Reading a Nanobody Interface One Mutant at a Time

The target is a Uma2 family endonuclease from Thermaceae.

Target sequence: MAIRHRFSIEEFERLYQDVQNIELLEGEIYHMSPIGPKHNYRVMQLNHRLSQLFGERARVQVQGSIRLLDKSEPQPDFSLVKLPEEQYQSRLPQENDVILIIEVSDSTLAYDRDEKLPAYAEAGISEYWIVNLNEDVLEVYREPIGRNYRSRTLYRAGEPVEFMGERLEWW

Starting binder, a nanobody (VHH) numbered sequentially along the chain: QVQLQESGGGLVQAGGSLRLSCAASGSTSSIIVMGWYRQAPGKQRELVAVIQDDDGFYADSVKGRFTISRDNAKNTVYLQMDSLRPEDTAVYYCNALADLGGTEFYWGQGTQVTVSS

Folding the sequences together gives this model.
Amino acid sequence: MAIRHRFSIEEFERLYQDVQNIELLEGEIYHMSPIGPKHNYRVMQLNHRLSQLFGERARVQVQGSIRLLDKSEPQPDFSLVKLPEEQYQSRLPQENDVILIIEVSDSTLAYDRDEKLPAYAEAGISEYWIVNLNEDVLEVYREPIGRNYRSRTLYRAGEPVEFMGERLEWW
Amino acid sequence: QVQLQESGGGLVQAGGSLRLSCAASGSTSSIIVMGWYRQAPGKQRELVAVIQDDDGFYADSVKGRFTISRDNAKNTVYLQMDSLRPEDTAVYYCNALADLGGTEFYWGQGTQVTVSS
């Protein structure tokens, strides 16, 4: 018999926090597929570029957990978080610590648009990016309102994105 | 779909031991994690232990006394319950989290464990 069970953050952290390839979104546990070489290469490439451009103004957290609204604990591919990073030795970054979330999407595009986007918007995450590997498109979401974003801008490969006063080559 | 069938419950004196079994059938290759919950009369169902691969994780109330394990060849998960106390008396439910194109939880019908003082 299948029943949708809602987990508190306390329950998830106590019993599931060490379980691999799952994350909590608004009380529901989601399974994350293993990543392949294309995804991993793009993450390494973006990590280098983000750190070069923003390393003195933010810290790049790669595939680490964040805690949102006391009801979600996702593992984004990237979270750019506020300095000083030493504060994260004793706690996870929370919504007010997060400058930017980036998901690198292949088979997970629907999940990143339909499940993660509403959770991030409701948490007030000011800017959310989906790097769409299937179409070589960057989807930039800005101005959260409720469970959505007011702005959605598409960039094709070869079109840099402006962020924090810098032009980023995301491809 | 995943089906779960518990067995191994019964009556035991305090300080004794029981071993619960949960056999999984159906789409068992889709199971990510299995576990045990329990529900005492008049209380909410609570999580007891979960297992992913060979790594077990436990509620504080049972740490050191209960051990979860599995036999992948039989698609069966076991809960070894030692040093049983009257407060462990409950219906024990097997549970599975599965990825079948979406994440779903499955429950067994439950097996009664009664610990007499």
């Amino acid at each position: 018999m299948a029943i949708r069970h809602r987990f508190s953050i306390e329950e998830f952290e106590r019993l599931y926090q060490d379980v691999q390839n799952i994350e909590l979104l608004e009380g529901e546990i989601y399974h994350m597929s293993p990543i392949g070489p294309k995804h991993n290469y793009r993450v390494m490439q973006l990590n280098h570029r983000l750190s070069q451009l923003f390393g003195e103004r933010a810290r790049v957290q790669v595939q680490g957990s964040i805690r949102l609204l006391d009801k979600s604990e996702p593992q984004p591919d990237f979270s750019l978080v506020k300095l000083p990073e030493e504060q994260y030795q004793s706690r996870l970054p929370q919504e007010n610590d997060v400058i930017l979330i980036i998901e690198v999407s292949d088979s997970t595009l629907a999940y990143d648009r339909d499940e993660k986007l509403p959770a991030y918007a409701e948490a007030g995450i000011s800017e959310y990016w989906i790097v769409n590997l299937n179409e070589d498109v960057l989807e930039v979401y800005r101005e959260p309102i409720g469970r959505n974003y007011r702005s959605r801008t598409l960039y094709r490969a070869g079109e840099p994105v402006e962020f924090m006063g810098e032009r980023l080559e995301w491809w | 779909q995943v089906q779960l069938q518990e067995s191994g419950g019964g009556l035991v004196q305090a300080g004794g031991s029981l071993r619960l079994s949960c056999a999984a059938s159906g789409s068992t290759s889709s199971i990510i994690v299995m576990g045990w919950y329990r529900q005492a009369p008049g209380k909410q169902r609570e999580l007891v232990a979960v297992i992913q691969d060979d790594d077990g994780f436990y509620a504080d109330s049972v740490k050191g006394r209960f051990t979860i394990s599995r036999d992948n060849a039989k698609n069966t998960v076991y809960l070894q319950m030692d040093s049983l106390r009257p407060e462990d008396t409950a219906v024990y439910y097997c549970n599975a989290l599965a990825d079948l194109g979406g994440t779903e939880f499955y429950w067994g019908q439950g097996t009664q464990v009664t610990v007499s003082s």

Every structure and every outcome below is a computed estimate, and only experiments could confirm any of it.

What happens if the binder's Y106, in CDR3, becomes glutamine? In the starting design, which is the first template, Y106 lies against M1 and A2 at the target's N-terminus. The edit is Y106Q. This mutant underperforms the template in silico, and the model does not settle on a reliable placement for it, so its new contacts cannot be read. A likely reason is that glutamine lacks the broad aromatic ring that tyrosine lays over these two nonpolar residues. The template stays as it was.

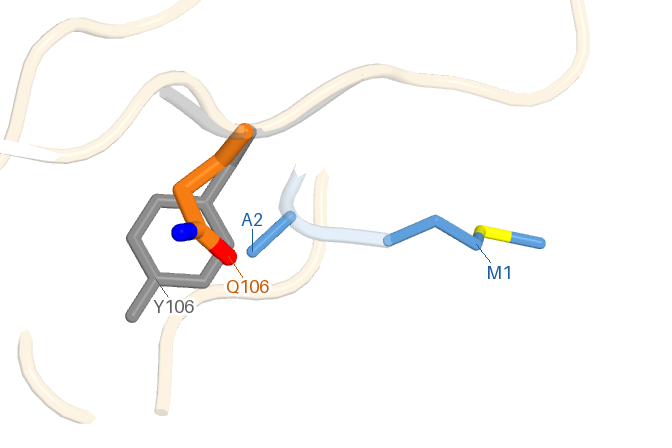
Y106Q on the binder, laid onto the earlier design's pose, with the old side chain in gray, the new one in orange and the target's M1 and A2 in blue. Each close-up shows one of several predicted models, with close polar atoms joined by dashes; a bond that most other predictions lack is treated as absent in the text.

Can the binder's contacts with the target's H31 be rebuilt with different side chains? Two edits come together: I32Y in CDR1 and D99N in CDR3. I32 rests against H31, while D99 both touches H31 and hydrogen-bonds to it. The double mutant underperforms in silico, again without a dependable pose. Asparagine lacks aspartate's negative charge and tyrosine is much larger than isoleucine, so either change could be responsible; the pair does not say which. The template is unchanged.

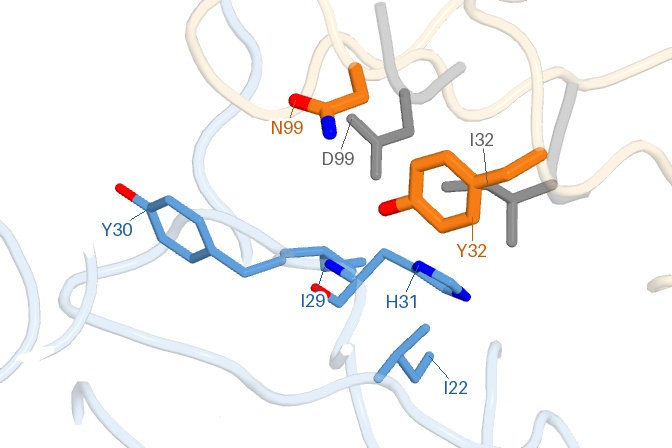
I32Y and D99N on the binder, with the target's I22, I29, Y30 and H31.

Is there room for more bulk at two other contact points? The edits are F57Y in CDR2 and T103L in CDR3. F57 packs against the target's D18 and V19, and the side chain of T103 hydrogen-bonds to the backbone of H31. In silico, the template outperforms this mutant, whose placement is too uncertain to interpret. Both new side chains are larger than the old ones, which may be hard to accommodate, but the two effects cannot be separated. Neither edit is kept.

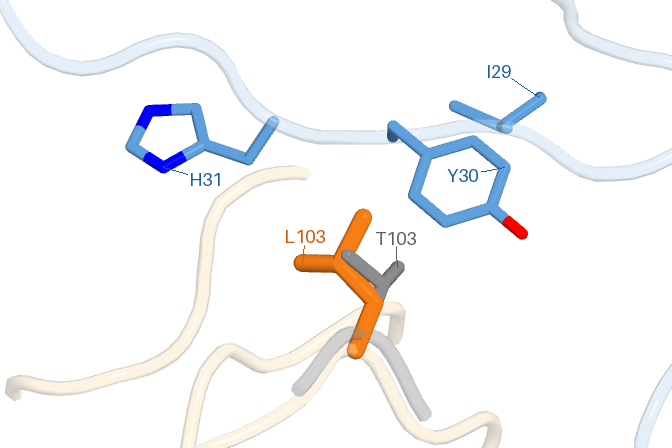
T103L on the binder, laid onto the earlier design's pose, with the target's I29, Y30 and H31.

Could aliphatic side chains do the work of aromatic ones? Here F57L and Y106I are made together. F57 still covers D18 and V19 in the template, and Y106 still covers M1 and A2. The result underperforms in silico, with no trustworthy pose to inspect. Both edits remove an aromatic ring, and the loss of that flat surface may matter at one site or both. The template carries on without them.

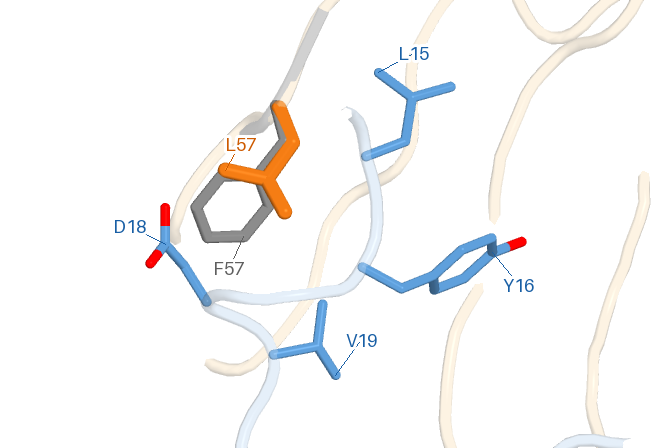
F57L on the binder, laid onto the earlier design's pose, with the target's L15, Y16, D18 and V19.

What if CDR2 offers a large ring at one position and a nonpolar chain at another? The edits are V50Y and Q52M. V50 sits against the target's Y16; Q52 touches V19 and Q20, and its side chain hydrogen-bonds to the backbone of Q20. This mutant also underperforms in silico, and its binding pose remains unresolved. Methionine cannot replace glutamine's hydrogen bond, which may contribute, though the much bulkier tyrosine could be at fault instead. Both edits are dropped.

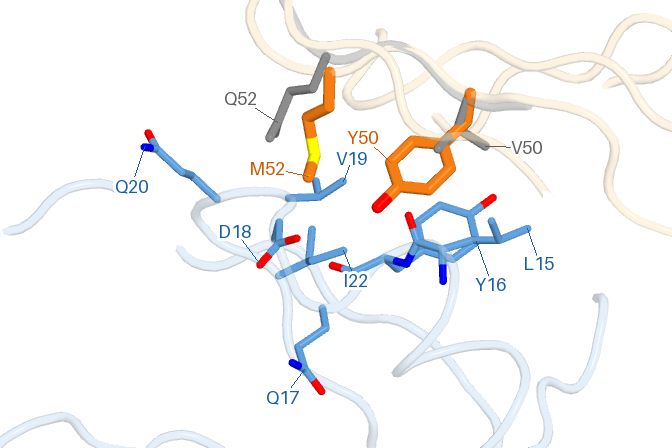
V50Y and Q52M on the binder, laid onto the earlier design's pose, with the target's L15, Y16, Q17, D18, V19, Q20 and I22.

Does the binder's position 103 need a polar side chain? The edit is T103V, alone. It gives up the side-chain hydrogen bond from T103 to the backbone of H31. The mutant outperforms the template in silico, and so becomes the new template. V103 now packs against the target's I29, Y30 and H31, and the backbone of the binder's R45 gains a hydrogen bond to R14. Valine is close to threonine in size but nonpolar, so the added nonpolar contact probably more than repays the lost hydrogen bond.

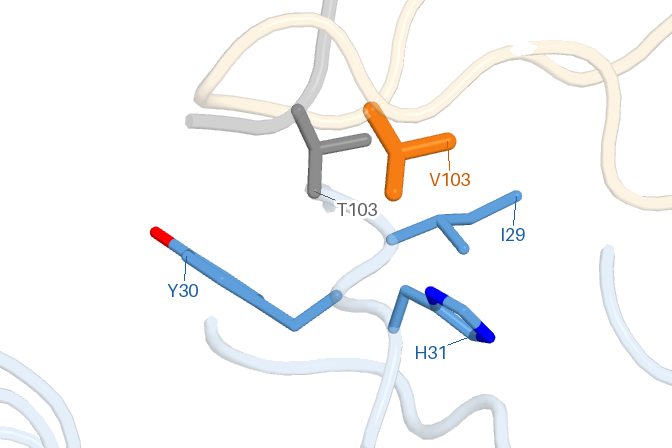
T103V on the binder, with the target's I29, Y30 and H31.

With V103 in place, can the neighboring aromatics of CDR3 be replaced? The edits are F105L and Y106H. F105 packs against the target's H5 and F7, whereas Y106 no longer has a steady contact in this template. The double mutant underperforms in silico. Yet L105 still touches H5 and F7 and adds Y16, H106 reaches A2, and the binder's L97 gains I29. These contacts do not explain the weaker prediction, a reminder that more touching is not always better. The template keeps F105 and Y106.

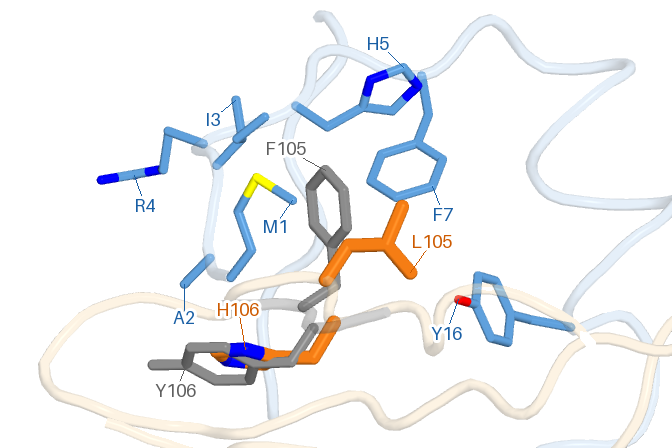
F105L and Y106H on the binder, with the target's M1, A2, I3, R4, H5, F7 and Y16.

How much does the nonpolar side chain at CDR1 position 32 matter? I32S tests it alone. I32 packs against the target's H31. The mutant underperforms by a wide margin in silico, and the model finds no reliable placement. Serine is smaller and polar, so it probably cannot supply the nonpolar surface that isoleucine offers there. I32 remains.

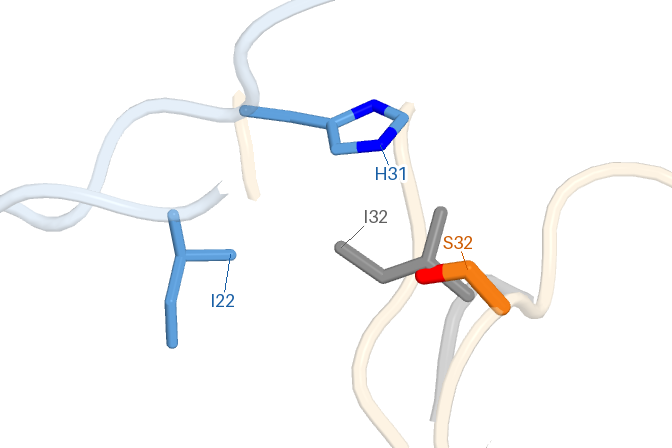
I32S on the binder, laid onto the earlier design's pose, with the target's I22 and H31.

If valine works at 103, would a large aromatic residue work too? The edit is V103Y, at a site where V103 packs against the target's I29, Y30 and H31. In silico the mutant falls far behind the template, and its pose is unreliable. Tyrosine is much bigger than valine, and the likeliest reading is that this site has little space to spare. V103 is retained.

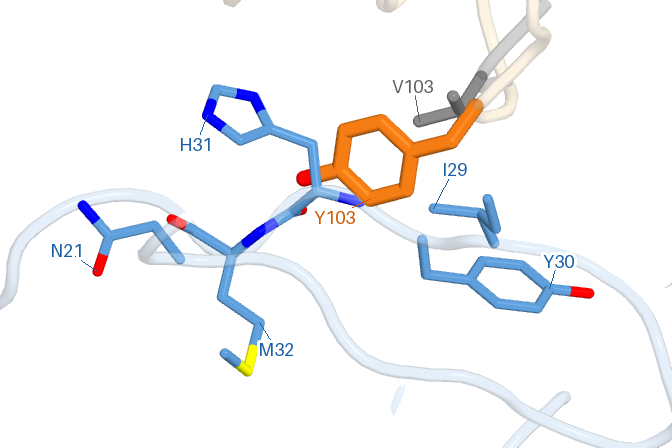
V103Y on the binder, laid onto the earlier design's pose, with the target's N21, I29, Y30, H31 and M32.

Can weakly used positions be given something to do? V50Q and G102Y are made together. V50 makes only marginal contact with the target's L15, and G102 has no steady contact at all. The mutant outperforms the template in silico, and both edits are carried forward. The side chain of Q50 hydrogen-bonds to the backbone of L15, and Y102 packs against R4. Each edit plausibly helps by adding a contact where there was little, but their shares are unknown.

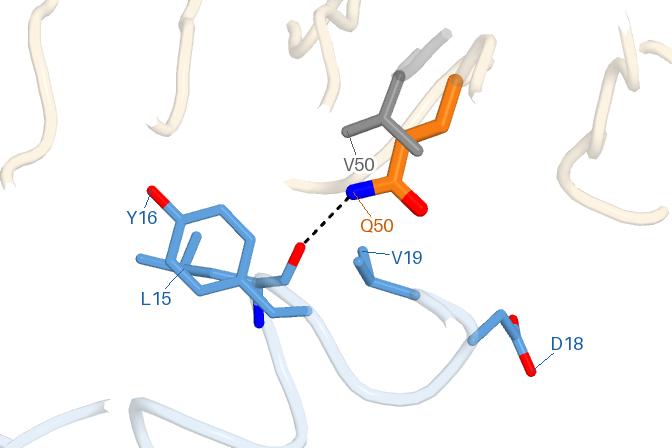
V50Q on the binder, with the target's L15, Y16, D18 and V19.

Do close chemical relatives serve equally well in CDR3? The edits are L97F and E104D. L97 packs against the target's Y16, and E104 forms a salt bridge with R4. The mutant underperforms badly in silico and has no dependable pose. Phenylalanine is bulkier than leucine, and aspartate keeps the negative charge on a shorter side chain; either difference might be costly. The template holds on to L97 and E104.

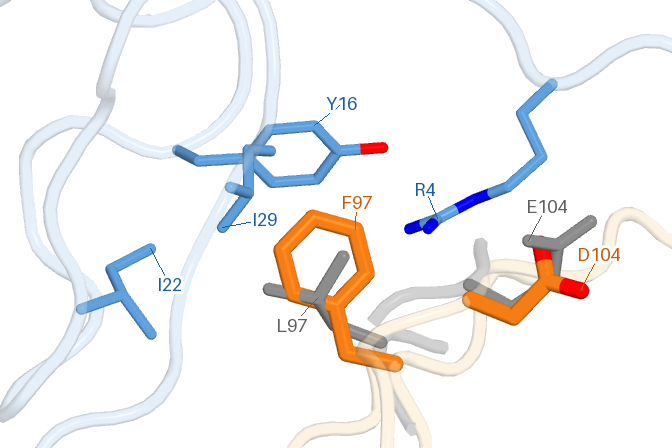
L97F and E104D on the binder, with the target's R4, Y16, I22 and I29.

What about a slightly smaller residue at 97, with nothing else altered? L97V keeps the side chain nonpolar at the spot where L97 meets Y16. Even so, the mutant underperforms by a large margin in silico. V97 still touches Y16, but the whole pose shifts: F105 moves onto Y16 and I29 and leaves H5, while the Q50 hydrogen bond to L15 and the E104 salt bridge with R4 disappear. Valine's smaller size may leave the contact with Y16 poorly filled. L97 stays.

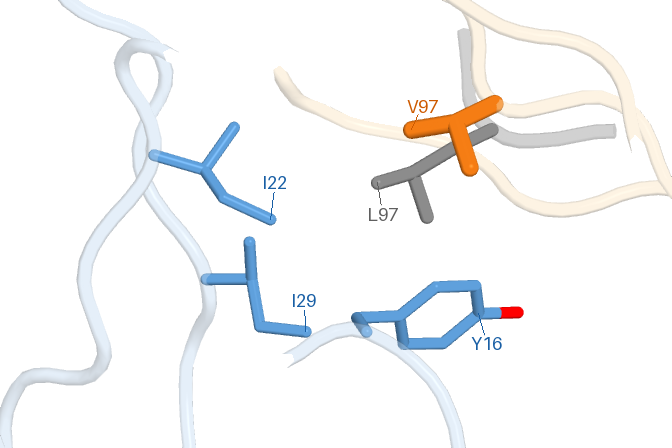
L97V on the binder, with the target's Y16, I22 and I29.

Can a charged side chain stand in for the aromatic one at 105? The edit is F105K, replacing a residue that packs against the target's H5 and F7. In silico it roughly matches the template, neither outperforming nor underperforming it clearly, so it is not adopted. The binder settles in a different pose, where the side chain of K105 packs on L15 and hydrogen-bonds to its backbone. These new contacts may offset the lost aromatic packing.

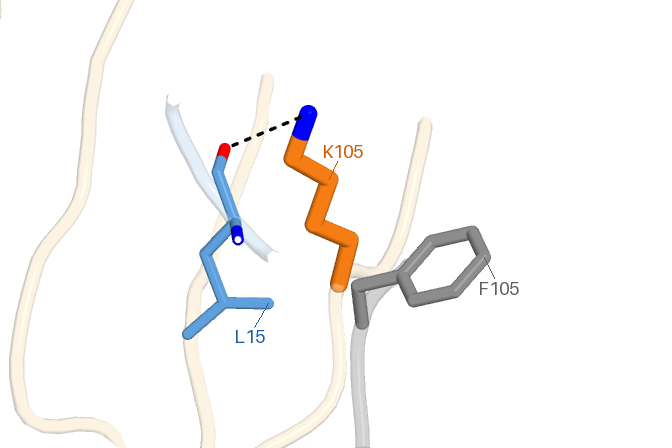
F105K on the binder, with the old binder laid onto the new pose and the target's L15 drawn.

What if position 105 has almost no side chain, while the acid at 99 grows longer? The edits are D99E and F105G. D99 packs against H31 and hydrogen-bonds to it; F105 packs against H5 and F7. This mutant outperforms the template in silico and replaces it, with both edits kept. Surprisingly, E99 only grazes H31, and G105 has just slight contact with F7 and Y16. The Q50 hydrogen bond to L15 is lost, as are V103's backbone hydrogen bond to R4 and its packing on H31. The listed contacts do not explain the gain, and neither edit can claim it alone.

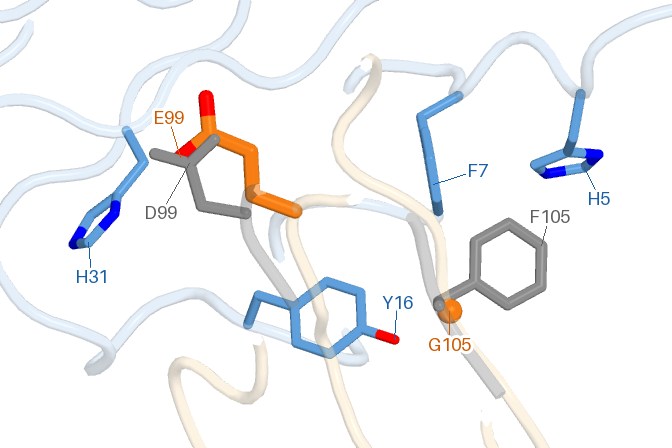
F105G and D99E on the binder, with the target's H5, F7, Y16 and H31.

Would a positive charge in CDR2 and a plainer ring in CDR3 be tolerated? The edits are Q52K and Y102F. The side chain of Q52 hydrogen-bonds to the backbone of Q20 and packs on that residue, and Y102 packs on R4. The mutant falls far short of the template in silico. In a different pose, K52 packs on L15 and hydrogen-bonds to its backbone, while F102 touches R4 and Y30. Losing Q52's hold on Q20 may be part of the cost, but the paired edit leaves this open. The template is unchanged.

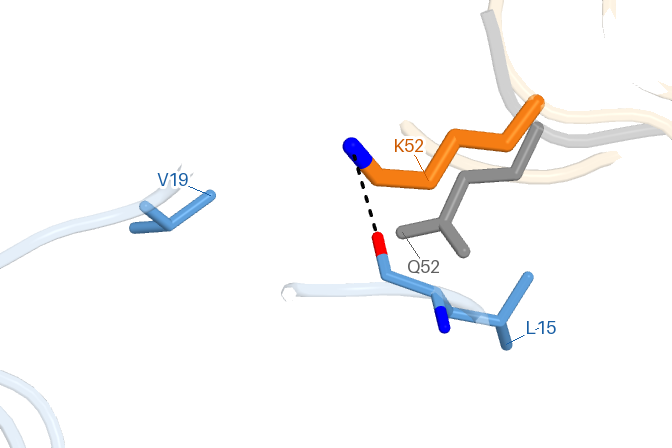
Q52K on the binder, with the old binder laid onto the new pose and the target's L15 and V19 drawn.

Can 97 carry a charge if 105 regains a small nonpolar side chain? The edits are L97R and G105V. L97 packs on Y16, and G105 makes only slight contact with F7 and Y16. In silico the mutant underperforms heavily, and no pose can be trusted. Placing arginine's charge where a nonpolar side chain sat is a plausible cause, though G105V may share the blame. Both edits are set aside.

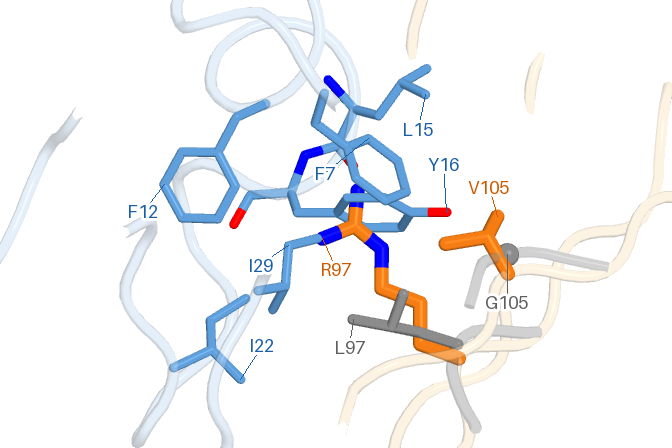
L97R and G105V on the binder, laid onto the earlier design's pose, with the target's F7, F12, L15, Y16, I22 and I29.

Does the target's Y16 prefer a large aromatic partner to a small polar one? N95W tests this alone in CDR3, where N95 packs on Y16 and hydrogen-bonds to it. The mutant underperforms by a wide margin in silico. W95 still packs on Y16, but the hydrogen bond is gone. That loss, together with tryptophan's much greater bulk, probably outweighs any benefit from the added ring. N95 stays.

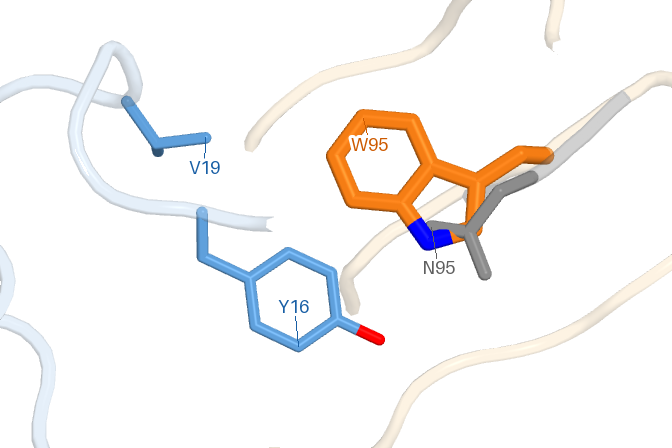
N95W on the binder, with the target's Y16 and V19.

The overall best is therefore the template carrying T103V, V50Q, G102Y, D99E and F105G, which outperforms the starting design by a wide margin in silico.

Best design: QVQLQESGGGLVQAGGSLRLSCAASGSTSSIIVMGWYRQAPGKQRELVAQIQDDDGFYADSVKGRFTISRDNAKNTVYLQMDSLRPEDTAVYYCNALAELGYVEGYWGQGTQVTVSS

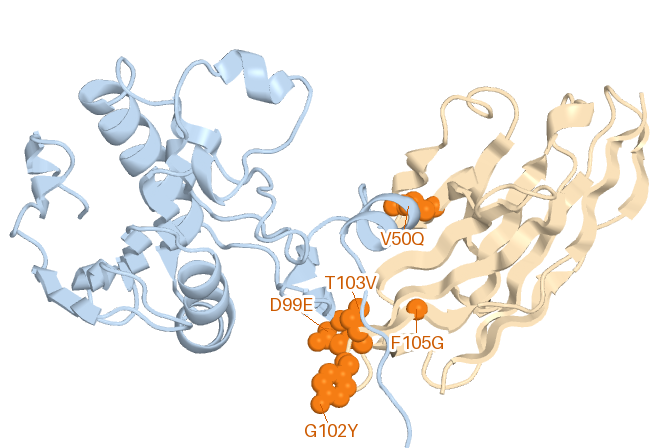
The whole final complex, with the target in pale blue, the binder in pale orange and the side chains that differ from the start as orange spheres.

What does this target want from a binder? The predictions favor a nonpolar, well-sized CDR3 core. L97 should stay leucine against Y16: valine alone does far worse, and phenylalanine and arginine fail in company. At 103, valine suits the surface around I29, while tyrosine is far too costly and leucine, tested only in a pair, also does worse. N95 should remain small and polar, keeping its hydrogen bond to Y16. In CDR1, I32 should stay nonpolar against H31; serine is strongly disfavored.

In CDR2, the predictions favor keeping Q52, whose side chain holds the backbone of Q20, and F57, which packs on D18. Their replacements all do worse, but always alongside another edit, so the advice is less certain. Q50 and Y102 arrive together in a better design; Y102 still packs on R4 at the end, whereas Q50's hydrogen bond does not last. Glycine at 105 and glutamate at 99 also succeed only as a pair, for reasons the contacts leave unclear. Keeping Y106 is the safer choice, since glutamine alone does worse in the starting design.

Above all, the predictions advise against adding bulk at 95 or 103, shrinking 97, or making 32 small and polar, and against judging a design by how much it touches.